# Designing a nanobody against a Vibrio YheU family protein

The target is a YheU family protein from Vibrio, possibly just one domain of it. The binding site combines hydrophobic and charged helical surfaces with neighbouring strands and an acidic loop.

Target sequence: MRIPHHLLSEETFESLVSQFVSEVEGSDLDPTLFSDRVQSAKDLIEKGEIIILFSEMEEAPFLLTKSQCIERFKRIPEYLS

Starting nanobody: QVQLQESGGGLVQAGGSLRLSCAGSGRFSSSYVLAWFRQAPGKEREFVSSILWDVDFLVYRDSVKGRFTIARDNAANAVYLQMNSLKPEDTAVYYCAAKRLGSKEYYWGQGTQVTVSS

Backbone model:
Amino acid sequence: MRIPHHLLSEETFESLVSQFVSEVEGSDLDPTLFSDRVQSAKDLIEKGEIIILFSEMEEAPFLLTKSQCIERFKRIPEYLS
Amino acid sequence: QVQLQESGGGLVQAGGSLRLSCAGSGRFSSSYVLAWFRQAPGKEREFVSSILWDVDFLVYRDSVKGRFTIARDNAANAVYLQMNSLKPEDTAVYYCAAKRLGSKEYYWGQGTQVTVSS
Repeated sequence: MRIPHHLLSEETFESLVSQFVSEVEGSDLDPTLFSDRVQSAKDLIEKGEIIILFSEMEEAPFLLTKSQCIERFKRIPEYLS
Repeated sequence: QVQLQESGGGLVQAGGSLRLSCAGSGRFSSSYVLAWFRQAPGKEREFVSSILWDVDFLVYRDSVKGRFTIARDNAANAVYLQMNSLKPEDTAVYYCAAKRLGSKEYYWGQGTQVTVSS
């Protein structure tokens, strides 16, 4: 199910986004600019282009893009209420 | 299975421009990362740029930022690398690569030579 980022601790949110960025970029990039790339991904989450979901099976949060959500669930999940 | 085919390489004077293209034989899904790497003689292959197939999350190697632009074309099932203000240091074989998010294994193209003369 989709969750807002404030339900995650700051440490968990930072780790989740950092892992996502690491999967997209090369390992030999300048680490001093990593935080800027992380912030860019956070902006996409805030815009709703990247979605935070919770996996009951893994008991953990994960990220999907909007297109991945549509492919997997046939819609963009709404927030829990 | 995805096969990748690069084109657009060549010889160019310093300060010039080239546009590399990479076409996929199979459809890219929303979970793909498309990337360009390069390898100069005697050096390790190095990352140049990447893009997520379905969102505008773009990454550039610092030394090419502002000179190179990565873009995708969903209709053509292709990704491009526009290279401006080329320097002799950019001389390398450029490889197109693709992987799924979460995978450690890239699928690689055959490479296209870019040579920048002074």

Numbering runs sequentially along each chain, with no antibody scheme. All structures and binding effects here are computed, not measured. Each trial mutates the template, meaning the best design so far, and is compared with it.

## S to H at position 31

What does a larger side chain do in CDR1? Predicted binding is essentially unchanged. The histidine rests against target Q68 just as the serine does, so the ring appears to add little. The template stays.

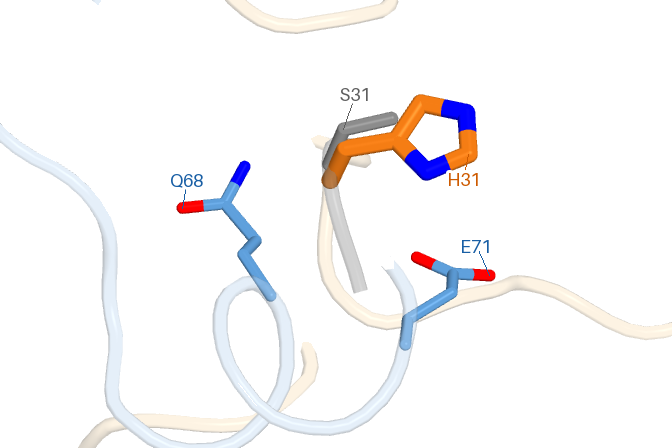
S to H at position 31 near target Q68 and E71, with the old side chain gray, the new one orange and target residues blue. These views use one predicted model apiece and draw its polar contacts as dashes; the text counts only contacts that most of the models share.

## S to A at position 30

What follows from removing a CDR1 hydroxyl? Predicted affinity holds steady. Alanine still touches target S67 and Q68 but gives up the hydrogen bond to E71, which therefore seems dispensable. The mutation is not kept.

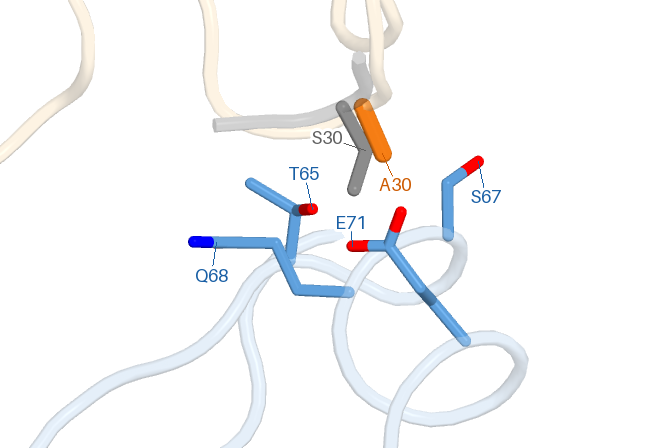
S to A at position 30, with target S67, Q68 and E71.

## V to T at position 55

How does a polar residue of similar shape fare in CDR2? Predicted binding stays about level. Valine sits against target T65, whereas threonine only grazes T65 and L44. That contact probably contributes little, and the template keeps valine.

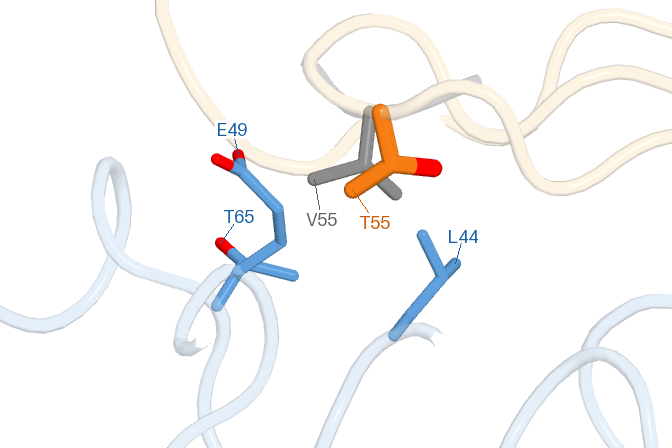
V to T at position 55, with target L44, E49 and T65.

## L to R at position 101

What does a long, positive side chain do in CDR3? It is predicted to strengthen binding. Leucine only skims the target, but arginine lies against target F20, E23 and V24, forms a salt bridge with E23, and hydrogen-bonds to Q68 and the L63 backbone. Its reach and charge seem to suit this partly hydrophobic, partly acidic patch. This design becomes the template.

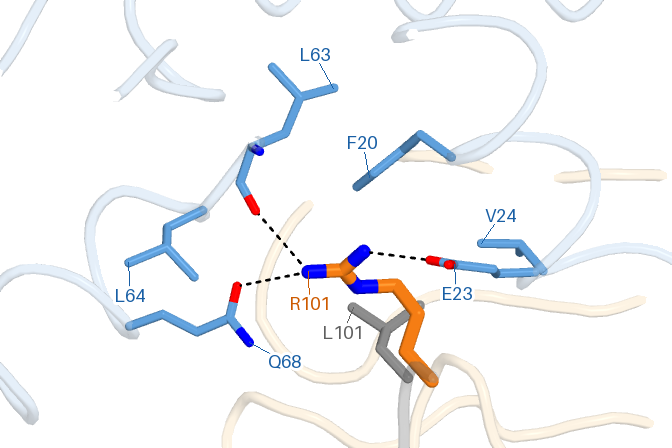
L to R at position 101, with target F20, E23, V24, L63 and Q68.

## V to Y at position 33, S to N at position 50

How do larger polar residues in CDR1 and CDR2 fare together? Predicted affinity falls. Both hydrogen-bond to target R37, and position 33 still touches V24, but position 50 loses its bond to the V24 backbone. The pose shifts, and binder F47 leaves target E25 and G26. The new bonds apparently do not repay these losses, and the pair is dropped.

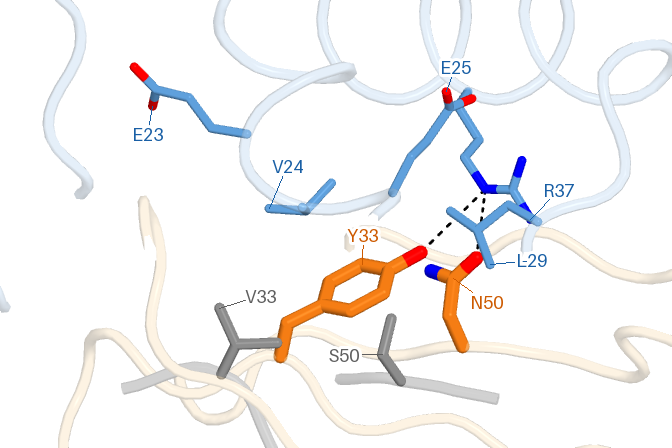
V to Y at position 33 and S to N at position 50, with target V24, E25 and R37.

## G to I at position 102, Y to F at position 106

What happens when CDR3 becomes more hydrophobic? Predicted binding is stronger. The contacts do not explain why: position 102 loses its faint touch on target E23, and position 106 merely brushes E25 instead of V24. An effect on the loop's own shape is possible. Both mutations enter the template.

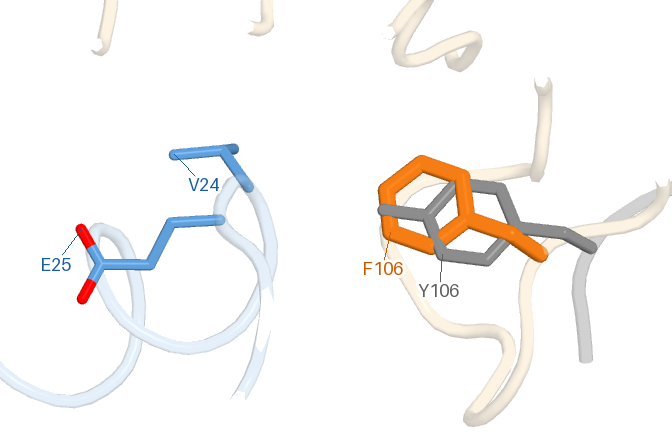
Y to F at position 106, with target V24 and E25.

## S to F at position 50, K to R at position 104

What comes of an aromatic ring in CDR2 and a different base in CDR3? The pair is predicted to weaken binding. Position 50 trades its hydrogen bond to the target's V24 backbone for contact with E25 and L29. Position 104, previously unengaged, bonds through its backbone to target S27, but binder F47 loses its hold on E25, G26 and D28. The template is unchanged.

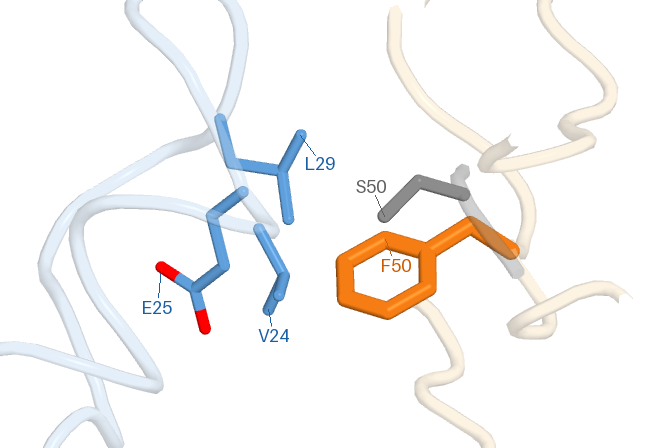
S to F at position 50, with target V24, E25 and L29.

## S to W at position 30, K to D at position 99

How do added bulk in CDR1 and a charge reversal in CDR3 play out? Predicted affinity falls sharply, and no reliable binding pose emerges. In the template, binder S30 touches target S67 and bonds to E71, while binder K99 bonds to the E23 backbone. Tryptophan may not fit, or aspartate may be repelled by the acidic surface. Neither is kept.

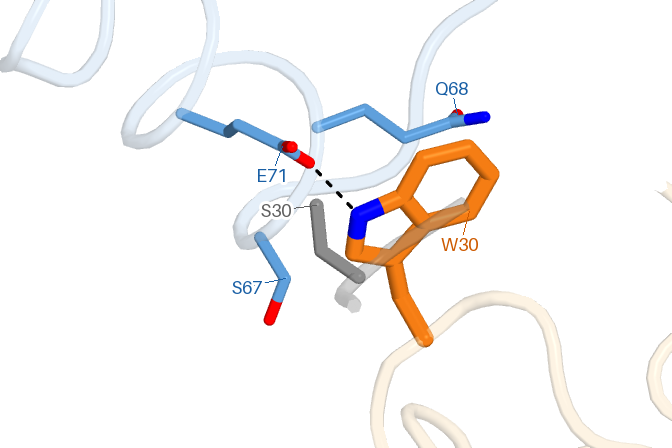
S to W at position 30, with target S67, Q68 and E71.

## V to I at position 55

What does one extra carbon do at this CDR2 position? Predicted binding hardly moves. Isoleucine keeps the contact with target T65 and reaches I50, while binder F57 loses target V21. The position seems tolerant of modest changes, and valine remains.

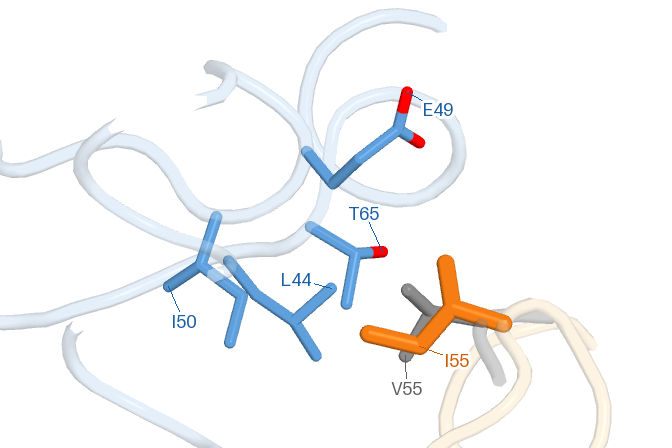
V to I at position 55, with target I50 and T65.

## V to M at position 33, K to R at position 99

How do these substitutions in CDR1 and CDR3 combine? They are predicted to diminish binding. Methionine only grazes target V24, which valine contacts well, and arginine bonds to the backbone of V24 and E25 instead of E23. The pose shifts, perhaps because the larger side chains fit less snugly. The template stands.

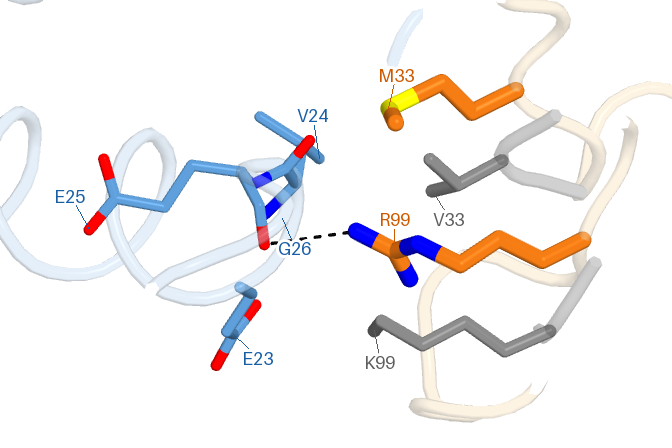
V to M at position 33 and K to R at position 99, with target E23, V24 and E25.

## D to Y at position 56, F to E at position 57

What if an acid and an aromatic trade order in CDR2? Predicted binding is far weaker, with no dependable pose. Binder D56 scarcely meets target L44, but binder F57 covers target V21, V24, S40, A41 and L44. Placing a charge on that largely hydrophobic patch is the likelier cause, though the two mutations are not separated. Both are discarded.

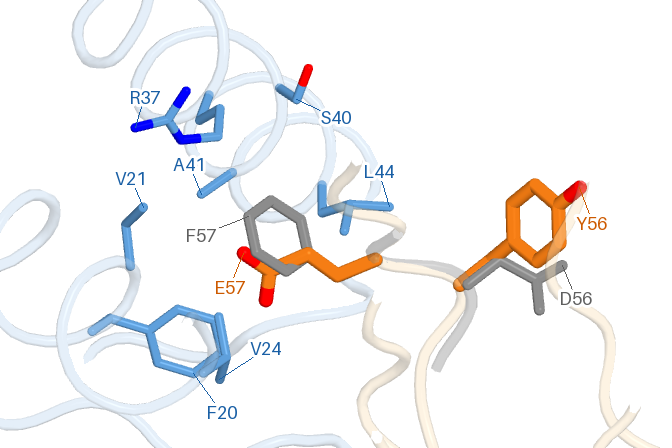
D to Y at position 56 and F to E at position 57, laid onto the template's pose, with target V21, V24, S40, A41 and L44.

## S to F at position 50

How does this CDR2 mutation fare alone? Predicted affinity falls. Again the ring meets target E25 and L29, the bond to the V24 backbone disappears, and binder F47 loses target E25 and G26. With this template's neighbouring residues, the ring seems to displace more than it adds. It is not adopted.

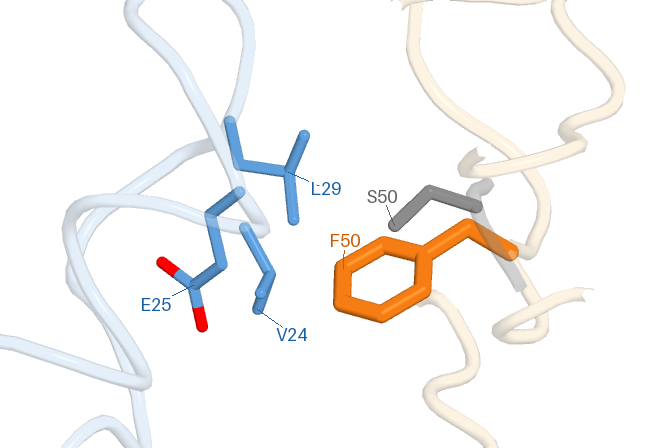
S to F at position 50, with target V24, E25 and L29.

## D to S at position 54, R to H at position 101

What follows from removing a charge from both CDR2 and CDR3? The pair is predicted to weaken binding greatly. Serine keeps the hydrogen bond to target T65 but loses S67. Histidine still touches target F20, E23 and V24, yet lacks the salt bridge to E23 and the bond to the L63 backbone. Given arginine's earlier gain, these losses probably matter, though position 54 may contribute. The template stays.

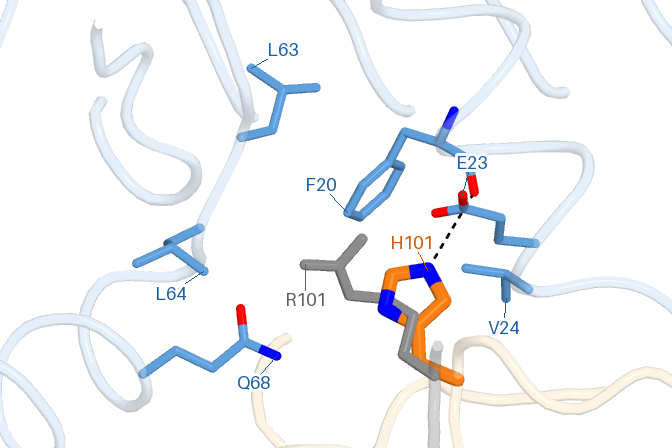
R to H at position 101, with target F20, E23, V24 and L63.

## F to H at position 57, K to R at position 99

What do a polar ring in CDR2 and arginine in CDR3 do? Predicted affinity drops steeply, leaving no trustworthy pose. Histidine is probably a poor match for the patch around target V21, A41 and L44 that phenylalanine covers. Arginine, replacing the lysine that bonds to target E23, also appeared in an earlier weaker pair and may share responsibility. Neither is carried forward.

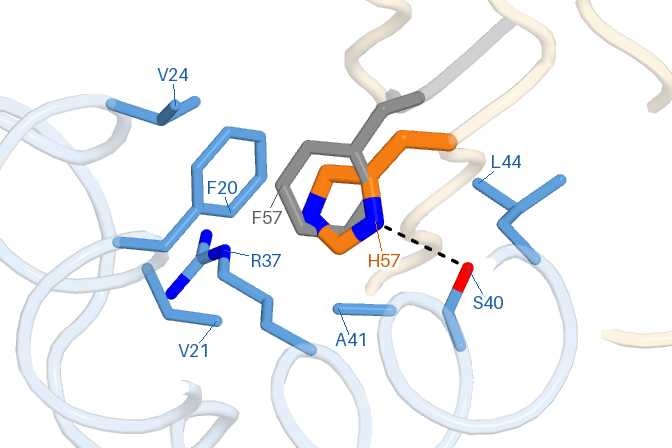
F to H at position 57, with target V21, V24, A41 and L44.

## K to R at position 104

How does this CDR3 mutation fare alone? Predicted binding is about the same. Neither residue holds a steady target contact here, which suggests that position 50 drove the loss when the two were combined. Lysine stays.

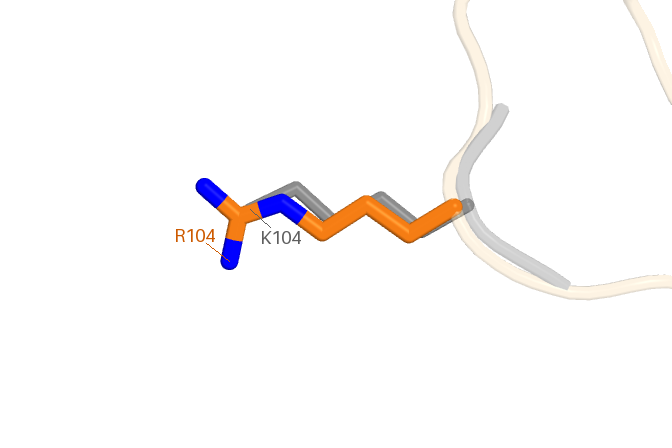
K to R at position 104, with no target residue close enough to draw.

## S to F at position 50, V to S at position 59

What happens when one CDR2 residue grows and another shrinks? The pair is predicted to boost binding greatly. The pose shifts, and phenylalanine, giving up serine's backbone bond, lies against target V24, L29 and R37. Position 59 leaves target E25 and adds a hydrogen bond to its contact with R37, while binder F57 gains target F20 and R37.

Since phenylalanine alone lowers predicted affinity, the small serine may make room for it, although serine is never tried alone. This design becomes the template.

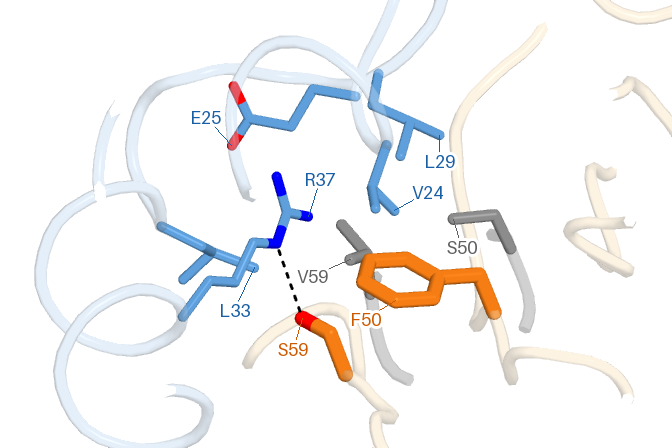
S to F at position 50 and V to S at position 59, with target V24, L29 and R37.

## L to S at position 52, S to A at position 59

What comes of trimming two CDR2 side chains? Predicted binding is much weaker. Position 52 goes from firm to faint contact with target V24, and alanine touches target R37 without the hydrogen bond. Either loss could be responsible. The template is retained.

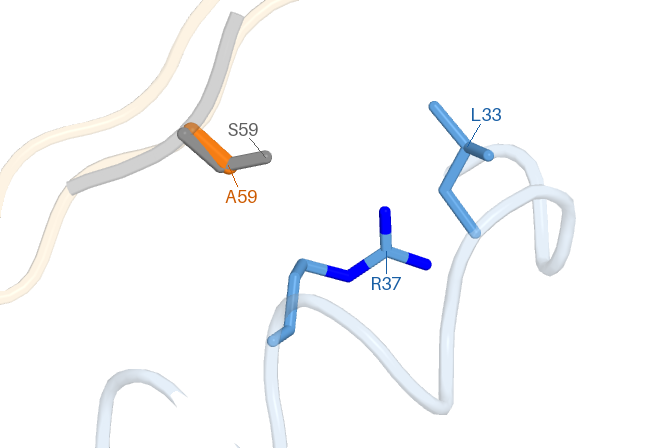
S to A at position 59, with target L33 and R37.

## S to F at position 31, S to I at position 59

How do hydrophobic replacements fare in CDR1 and CDR2? Predicted affinity falls a long way. Position 31, previously free, now touches target L64, Q68 and E71. Isoleucine contacts target E25 and R37 but cannot hydrogen-bond through its side chain, and binder F50 loses target R37. This fits a need for a small polar residue at 59, without ruling out an effect from 31. Both are dropped.

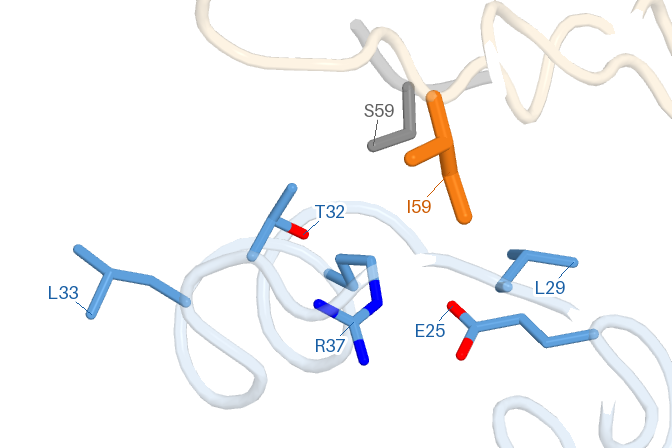
S to I at position 59, with target E25, L29 and R37.

## F to L at position 57, F to L at position 106

What does leucine do in place of rings in CDR2 and CDR3? The pair is predicted to diminish binding severely. Position 57 keeps target S40, A41 and L44 but loses F20, V24 and R37. Position 106, which in this template lies on target D28 and L29, disengages. Leucine seems too small at one or both sites, and the template stands.

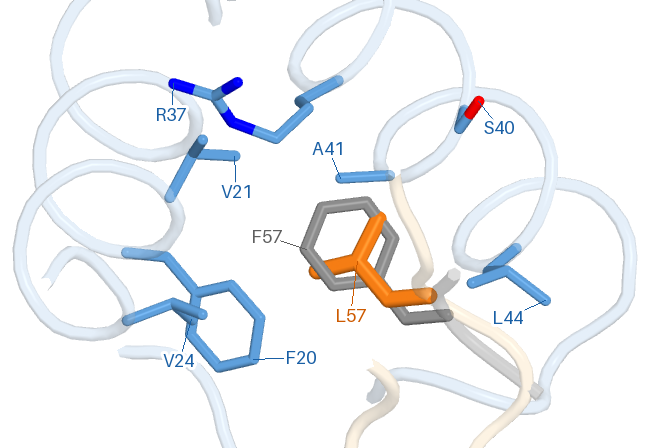
F to L at position 57, with target F20, V24, R37, S40, A41 and L44.

## The final design

The best design carries five mutations: S to F at position 50, V to S at 59, L to R at 101, G to I at 102 and Y to F at 106. Its predicted binding is far stronger than the starting nanobody's, and its interface is modelled with confidence.

Final nanobody: QVQLQESGGGLVQAGGSLRLSCAGSGRFSSSYVLAWFRQAPGKEREFVSFILWDVDFLSYRDSVKGRFTIARDNAANAVYLQMNSLKPEDTAVYYCAAKRRISKEFYWGQGTQVTVSS

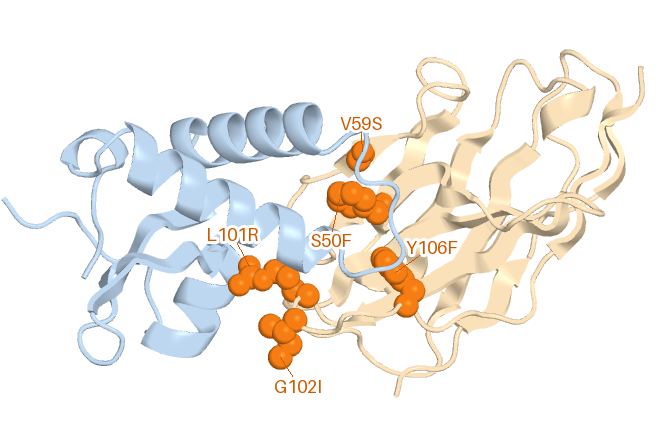
The final complex, with the target pale blue, the binder pale orange and side chains that differ from the start as orange spheres.

## What this target wants from a binder

The predictions favor hydrophobic cover around target V24, supplied by binder V33, F50, L52 and especially the broad ring of F57. They favor a long, positive side chain at binder position 101 to pair with target E23. Phenylalanine at binder position 50 is favored together with a small hydrogen-bonding residue at 59, facing target R37. Binder F106 and the framework residues F37, R45 and F47 meet the target's loop at D28 and L29.

The predictions argue against polar or smaller residues at binder position 57, against enlarging 33, against replacing the lysine at 99, and against phenylalanine at 50 alongside valine at 59. Only the last of these is isolated by a single mutation, so the others are less certain. Modest changes at binder positions 30, 31, 55 and 104 make little predicted difference in the templates where they are tried alone.